User: I have a 75-residue minibinder against bacterial phosphoheptose isomerase; the target chain may be one domain of the protein. How does the design sit?
Target sequence: MKKRTTIWLIDIDGTVCEDIPNEQAYLFGAAKPLPGALEKVKEFYERGDRVTFFTSRTSEHAEITEAWLKNHGFPFESVCYNKPRINEGEEYHWIDNKSVYSSYLPEGLR
Starting design: SEREELSKELYKLYRKLRKELRKAKKKGSKESFREIEKEVMKDFKKLGKKYPGYAKEMLSYYKIFLVIMKMNRRN

Backbone model:
Amino acid sequence: MKKRTTIWLIDIDGTVCEDIPNEQAYLFGAAKPLPGALEKVKEFYERGDRVTFFTSRTSEHAEITEAWLKNHGFPFESVCYNKPRINEGEEYHWIDNKSVYSSYLPEGLR
Amino acid sequence: SEREELSKELYKLYRKLRKELRKAKKKGSKESFREIEKEVMKDFKKLGKKYPGYAKEMLSYYKIFLVIMKMNRRN
């Protein structure tokens, strides 16, 4: 039986750390990680899945964002920046010719 | 708030760090990176005196600066 590897596209703000809007980028370096998020991402990575963070942070903050992830021990392959910002009443919809699963986790990754 | 003001000061130091690292990379000098490390320690010590109640936040940010410097020494 062929084992299927998952590519996890994981949000940052509000998902693995406290929810910080781009306007308060000066908070990124001291962002508090959310309880359980590191353990869950490690679980994905350790079982052979691939991890990429997908964030509305702009690429101008790449260095501090990646340093924060590394310092807190998050395993990841890459970070994708400039995800369109979502406002009140909006939602993401992903359209692809490959299978996609999505999760809405308002309390963050557990 | 005092936490927010500290965060803004740390962010200014982060921008300073990035600028100095870009200069040091152009030079390719290990001595330049060592001088940056000394200046970072000096800057954090100064802020620690100004904001004595925030040792945990200061340490977290200092560790991130160390990671950034390490990232910039790798090709």

Advisor: Helices 1 and 3 of the binder face the target, and helix 2 makes no steady contact. Helix 1 reaches the target's Y26 through E4, S7, K8 and Y11, and its Y14 hydrogen-bonds to the backbone of the target's I64. R3 and R18 form salt bridges with the target's E18 and E63. On helix 3, Y61, I64, V67, I68 and M71 lie along the target's G29–A30 loop and its helix from E63 to N71, while N72 hydrogen-bonds to E63. All of this is computed, the structures and the binding effects alike; nothing here has been measured in a laboratory.

User: Take R34K+I64E first. What do those residues do beforehand?

Advisor: Binder R34, on helix 2, has no steady target contact. Binder I64, on helix 3, nestles among the target's G29, A67, W68 and N71. The variant is predicted to destabilize the complex strongly, and the model no longer settles on a reliable placement. A likely reason is that glutamate brings a charge into a mostly nonpolar spot, though the pair was not separated.

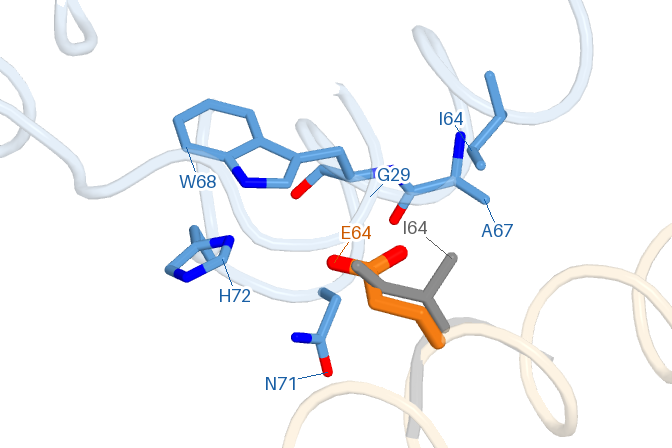
Binder I64E modelled onto the earlier pose, near target residues G29, A67, W68 and N71, with the old side chain gray, the new one orange and the target blue. Each close-up shows one of several predicted models, with close polar atoms joined by dashes; the text follows the consensus of the predictions, so the two can differ.

User: And K63Q, on its own?

Advisor: K63 sits on helix 3 and only grazes the target's N71. Predicted binding is unchanged, so the incumbent stays. Q63 grazes N71 in the same way, which suggests that the lysine's charge matters little here.

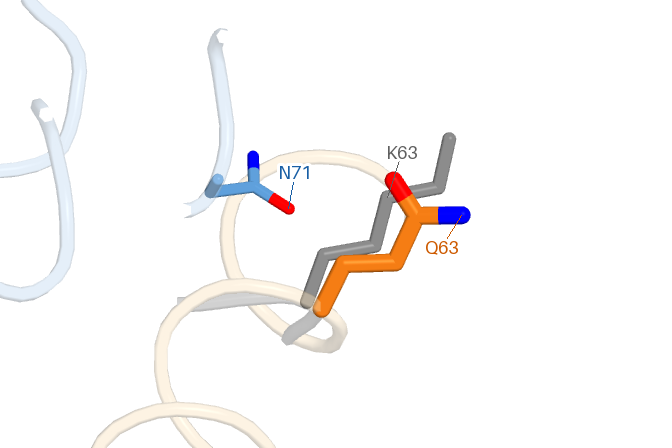
Binder K63Q beside the target's N71.

User: Next is K8W+I64H. Position 64 again, but with a different side chain.

Advisor: K8, on helix 1, lies against the target's Y26, and I64 has the nonpolar setting described earlier. The modelled interface deteriorates badly, again with no dependable pose. Histidine is more polar than isoleucine and may suit that pocket poorly, but the tryptophan at position 8 could equally be involved.

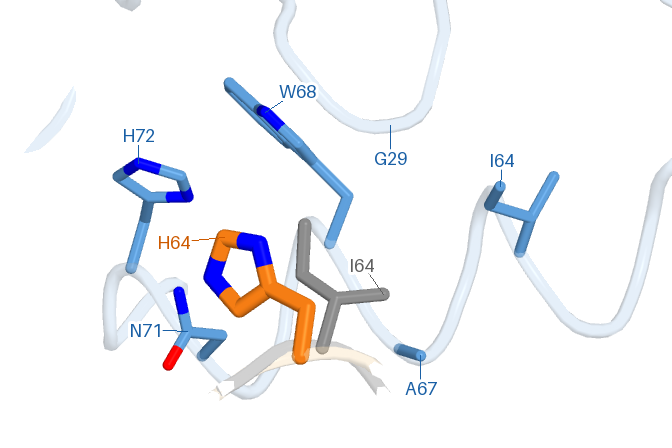
Binder I64H modelled onto the earlier pose, near target residues G29, A67, W68 and N71.

User: What about I68R+N72K, further along helix 3?

Advisor: I68 touches the target's E63 and A67, and N72 hydrogen-bonds to E63. Both new residues are positive and E63 is negative, so attraction is conceivable. Even so, the predicted effect is strongly negative, and the binder's placement becomes uncertain. Losing the nonpolar isoleucine next to A67 may outweigh any gain in charge; the variant can't say which substitution matters more.

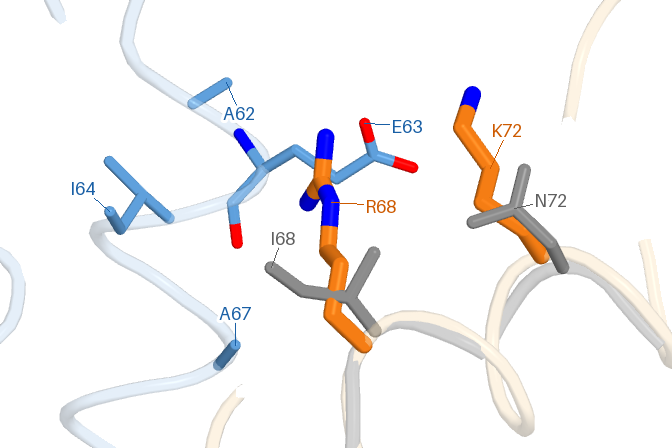
Binder I68R and N72K modelled onto the earlier pose, near target residues E63 and A67.

User: Now helix 1: Y11R+Y14A.

Advisor: Y11 covers the target's A25 and Y26 and hydrogen-bonds to H61. Y14 rests on I64 and hydrogen-bonds to that residue's backbone. Predicted binding is greatly reduced, and no trustworthy pose remains. The pair removes two aromatic rings and their hydrogen bonds at once, a plausible cause, though the share of each is unknown.

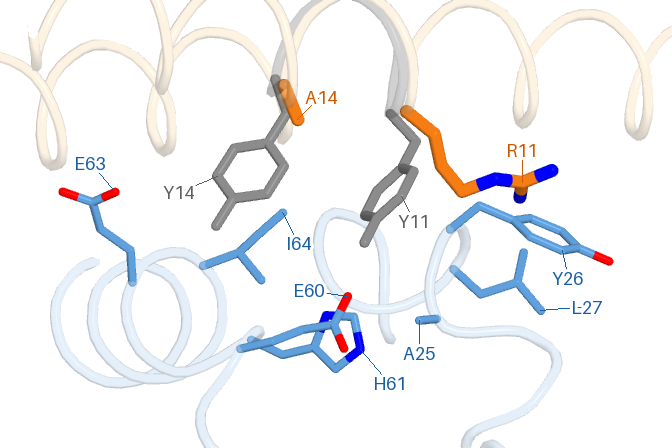
Binder Y11R and Y14A modelled onto the earlier pose, near target residues A25, Y26, H61 and I64.

User: How does K63N+M71Y fare?

Advisor: K63 grazes the target's N71, and M71, also on helix 3, sits against A67. The predicted effect is neutral, and the incumbent stands. N63 keeps its light touch on N71, while Y71 leaves A67 and only brushes K70. Elsewhere, R3 now touches K32, and S60 hydrogen-bonds to N71 through both backbone and side chain. Those gains may offset the lost methionine contact.

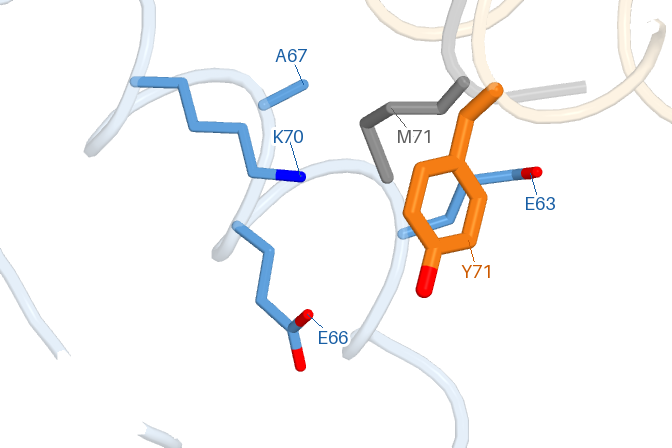
Binder M71Y near target residues E63, E66, A67 and K70.

User: Then R3F+R18M, which replaces two arginines on helix 1.

Advisor: Those arginines hold the salt bridges to the target's E18 and E63. Without them, the variant is nonetheless predicted to stabilize the complex, by a clear margin, and it becomes the incumbent. F3 now lies against L27, and M18 still touches E63, without a charge pairing. Nonpolar contact may repay the lost salt bridges, but the two substitutions are not told apart.

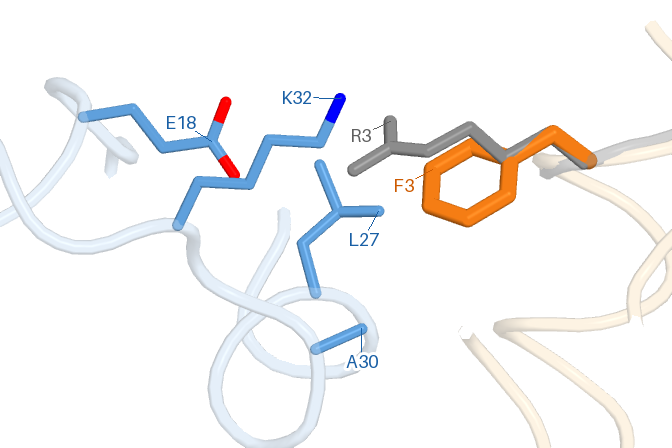
Binder R3F near target residues E18, L27, A30 and K32.

User: On that new incumbent, what does S7I+Y61T do?

Advisor: S7 makes slight contact with the target's Y26 and L27. Y61, on helix 3, spans G29, A30 and I64. The modelled interface deteriorates sharply, so the substitutions are dropped. I7 does rest on Y26, but T61 has no steady target contact, and E4 loses its contact with Y26. Threonine is probably too small to replace the tyrosine ring, although I7 came along with it.

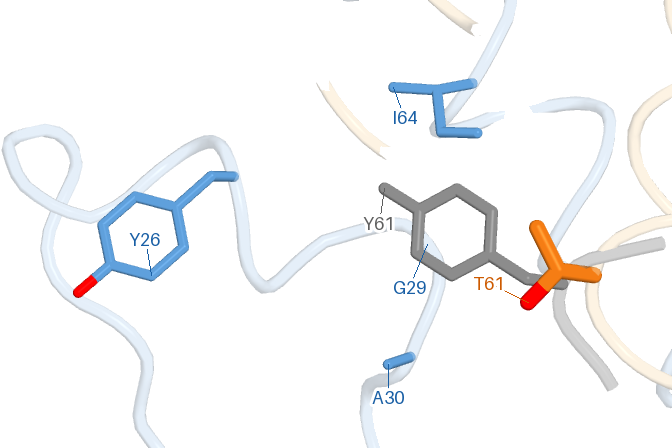
Binder Y61T near target residues G29, A30 and I64.

User: Y11L+K63Y keeps position 11 nonpolar. Is that enough?

Advisor: Y11 has its ring on A25 and Y26 and its hydrogen bond to H61; K63 has only its faint contact with N71. The predicted effect is strongly negative, and the pose is no longer reliable. Leucine cannot form the tyrosine's side-chain hydrogen bond, which may contribute, but K63Y is a possible cause too.

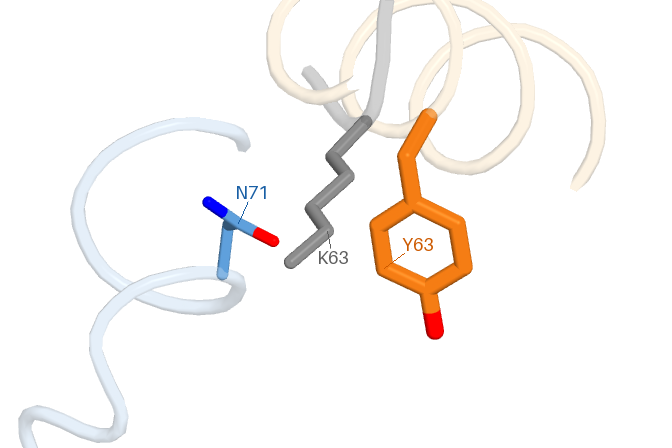
Binder K63Y modelled onto the earlier pose, beside the target's N71.

User: V67I is a single, small substitution. What does it change?

Advisor: V67, on helix 3, touches the target's A67, K70 and N71. Predicted binding is improved, clearly so, and the variant becomes the incumbent. I67 keeps all three contacts. Around it, F3 gains A30, while the binder's I64 gains G29 and gives up A67. Isoleucine's slightly larger nonpolar surface is the likely source, and here no second substitution shares the credit.

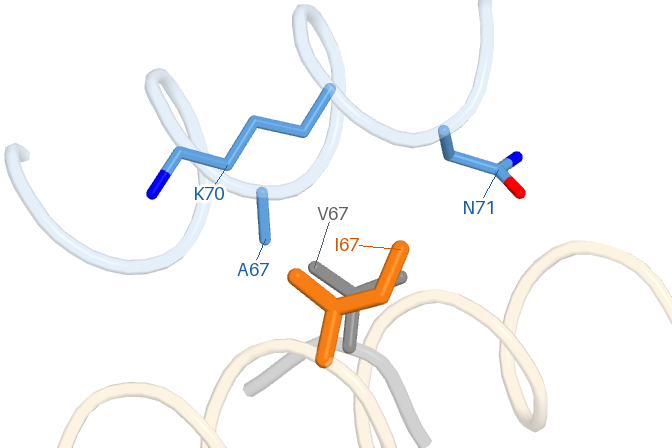
Binder V67I near target residues A67, K70 and N71.

User: Does leucine work there as well? The variant is M18Y+I67L.

Advisor: M18 touches the target's E63, and I67 has the three contacts just described. This variant is predicted to destabilize the complex by a large amount. Y18 stays on E63, but L67 loses K70, and M71 loses E63. Leucine is the same size as isoleucine but branches differently, which may matter; still, these modest losses don't fully explain so large a drop.

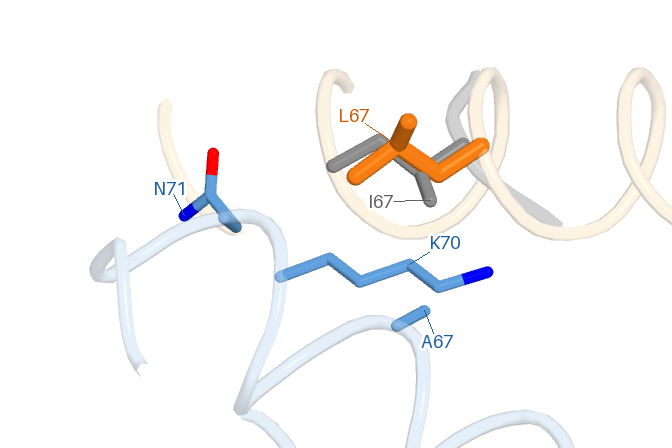
Binder I67L near target residues A67, K70 and N71.

User: And Y14H+K63L?

Advisor: Y14 now touches the target's E63 and I64 and hydrogen-bonds to the backbone of I64; K63 grazes N71. Predicted binding falls steeply. H14 keeps only a contact with I64, Y11 loses its hydrogen bond to H61, and M71 loses E63. L63 grazes N71 as the lysine did. Histidine's smaller ring may not fill the tyrosine's place, though K63L is not ruled out.

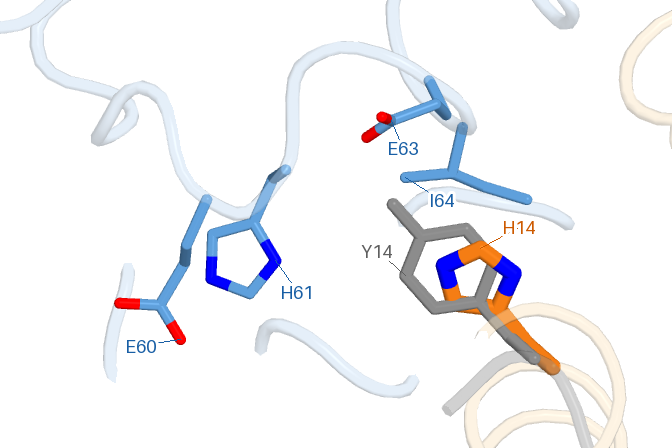
Binder Y14H near target residues E60, H61, E63 and I64.

User: K63S tests position 63 alone. What happens?

Advisor: K63 has only that marginal contact with N71 to lose. Yet the predicted effect is strongly negative: S63 has no steady target contact, and the whole binder settles into a different pose. The contacts don't explain why so small a substitution does this.

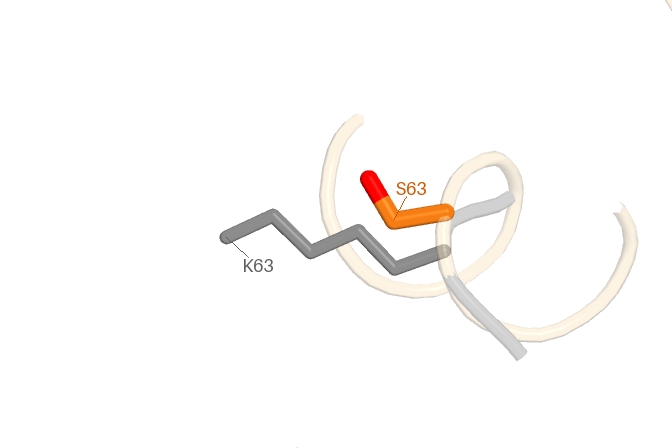
Binder K63S in the new pose, with the old binder laid over it.

User: Next, M18E+Y61L.

Advisor: M18 touches the target's E63. Y61 lies over G29, A30 and I64 and also hydrogen-bonds to the backbone of G29. The modelled interface deteriorates severely, leaving no dependable placement. E18 would put a negative charge near the negative E63, and L61 cannot make the tyrosine's hydrogen bond. Either could contribute.

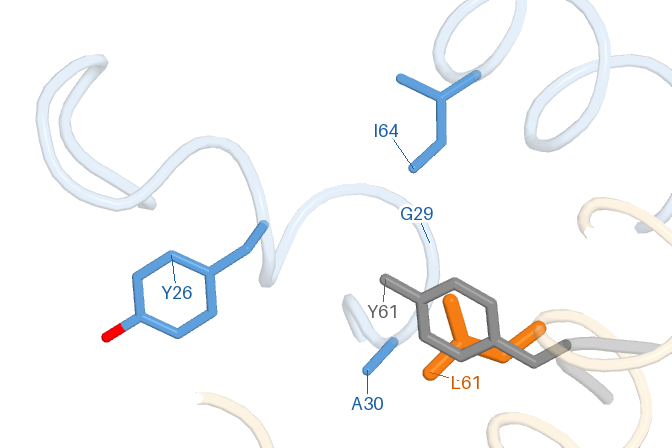
Binder Y61L near target residues G29, A30 and I64.

User: E4F+Y61S changes the same tyrosine. Same result?

Advisor: E4 touches the target's Y26 and hydrogen-bonds to it, and Y61 has the contacts just given. This time predicted binding is unchanged. S61 makes no steady target contact, but F4 reaches L27 and M71 gains K70. Those nonpolar contacts may compensate, so the loss of Y61 isn't always costly in the model. The incumbent stays.

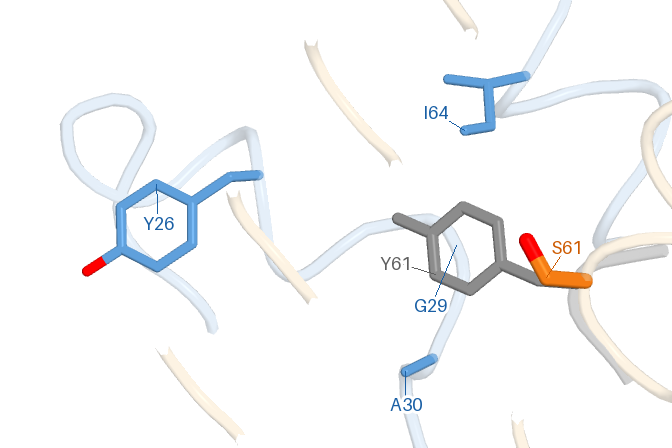
Binder Y61S near target residues G29, A30 and I64.

User: What about S7A+M71K?

Advisor: S7 sits on the target's Y26, and M71 touches E63 and A67. The variant is predicted to stabilize the complex, a clear gain, and it is the new incumbent. K71 forms salt bridges with E63 and E66, while A7 only skims Y26 and L27. S60 gains hydrogen bonds to N71, and the binder's I64 regains A67, though I68 loses the target's I64. Opposite charges meeting at position 71 are the likely reason, with S7A's share unresolved.

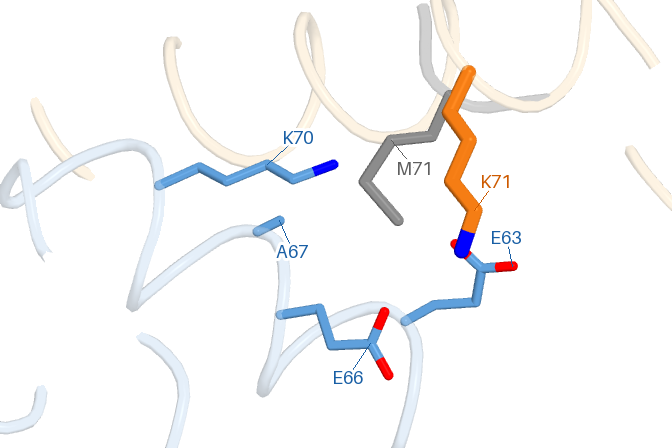
Binder M71K near target residues E63, E66, A67 and K70.

User: And E20D?

Advisor: E20, on helix 1, has no steady target contact, and neither does D20. Predicted binding is unchanged, as might be expected when the charge is kept away from the interface.

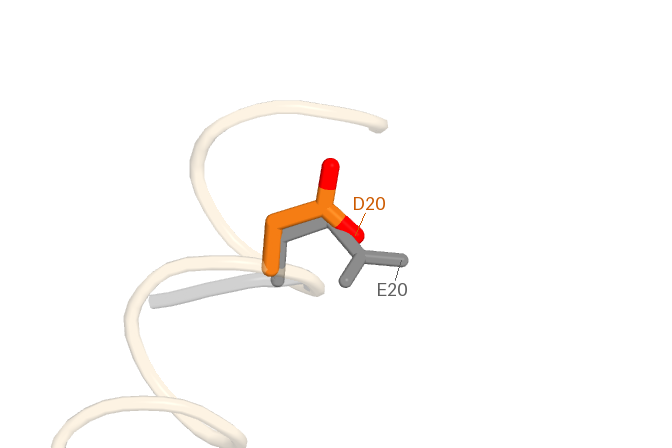
Binder E20D, with no target residue close by.

User: F3M+E4P alters the start of helix 1. How does it compare?

Advisor: F3 lies on the target's A30, and E4 touches and hydrogen-bonds to Y26. The predicted effect is neutral, so the incumbent remains. M3 and P4 keep only faint contacts with A30 and Y26, and R15 loses a salt bridge with E60. The model seems tolerant here, and the contacts don't show what makes up for the losses.

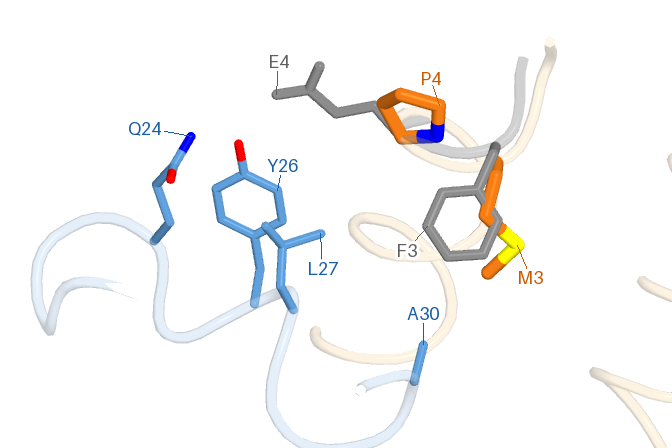
Binder F3M and E4P near target residues Q24, Y26, L27 and A30.

User: Finally, E9D+G28R?

Advisor: Neither E9, on helix 1, nor G28, in a loop, has a steady target contact, and their replacements have none either. The variant leaves predicted binding unchanged, which fits positions away from the interface.

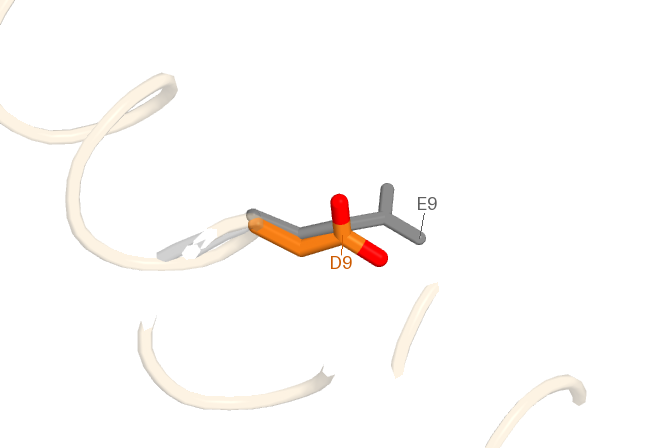
Binder E9D, with no target residue close by.

User: Which design is best overall, then?

Advisor: The S7A+M71K variant was never displaced. It carries R3F, S7A, R18M, V67I and M71K, and its predicted binding is far better than the starting design's.
Final design: SEFEELAKELYKLYRKLMKELRKAKKKGSKESFREIEKEVMKDFKKLGKKYPGYAKEMLSYYKIFLIIMKKNRRN

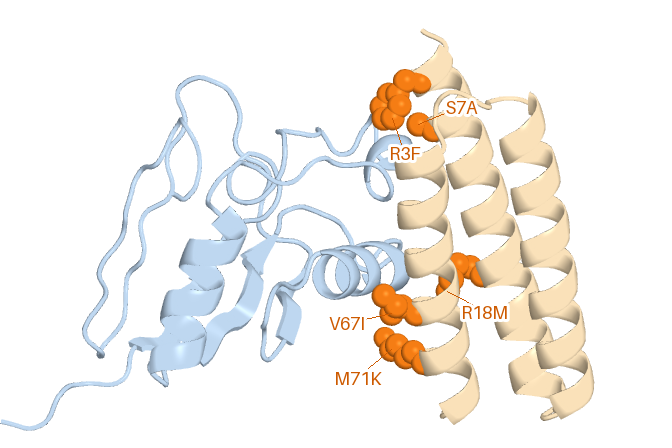
The whole final complex, with the target pale blue, the binder pale orange and the side chains that differ from the start as orange spheres.

User: So what does this target want from a binder?

Advisor: The predictions favor a nonpolar strip on helix 3 facing the target's G29 and its helix from E63 to N71. I64 and I68 are best kept nonpolar: every polar or charged replacement tried there came with a large predicted loss, though always in a pair. Position 67 has the clearest lesson, since isoleucine beats valine on its own; leucine fared badly, but alongside M18Y.

On helix 1, the predictions favor tyrosine at 11 and 14, where rings and hydrogen bonds meet A25, Y26, H61 and I64. Every replacement lost heavily, again in pairs. Y61 looks useful but less certain, because serine was tolerated alongside E4F.

Charge seems to help where it meets its opposite at the edge: lysine at 71 faces E63 and E66. At 18, methionine is the favored choice near E63, and glutamate is a poor bet. Phenylalanine at 3 belongs to an improved pair, yet methionine there, with E4P, scored no differently.

Keep K63 unless there is a reason to change it. Glutamine was neutral in the starting design, but serine was strongly unfavorable later, for reasons the contacts don't reveal. Positions 9, 20 and 28 make no steady contact, and the changes tried there gained nothing.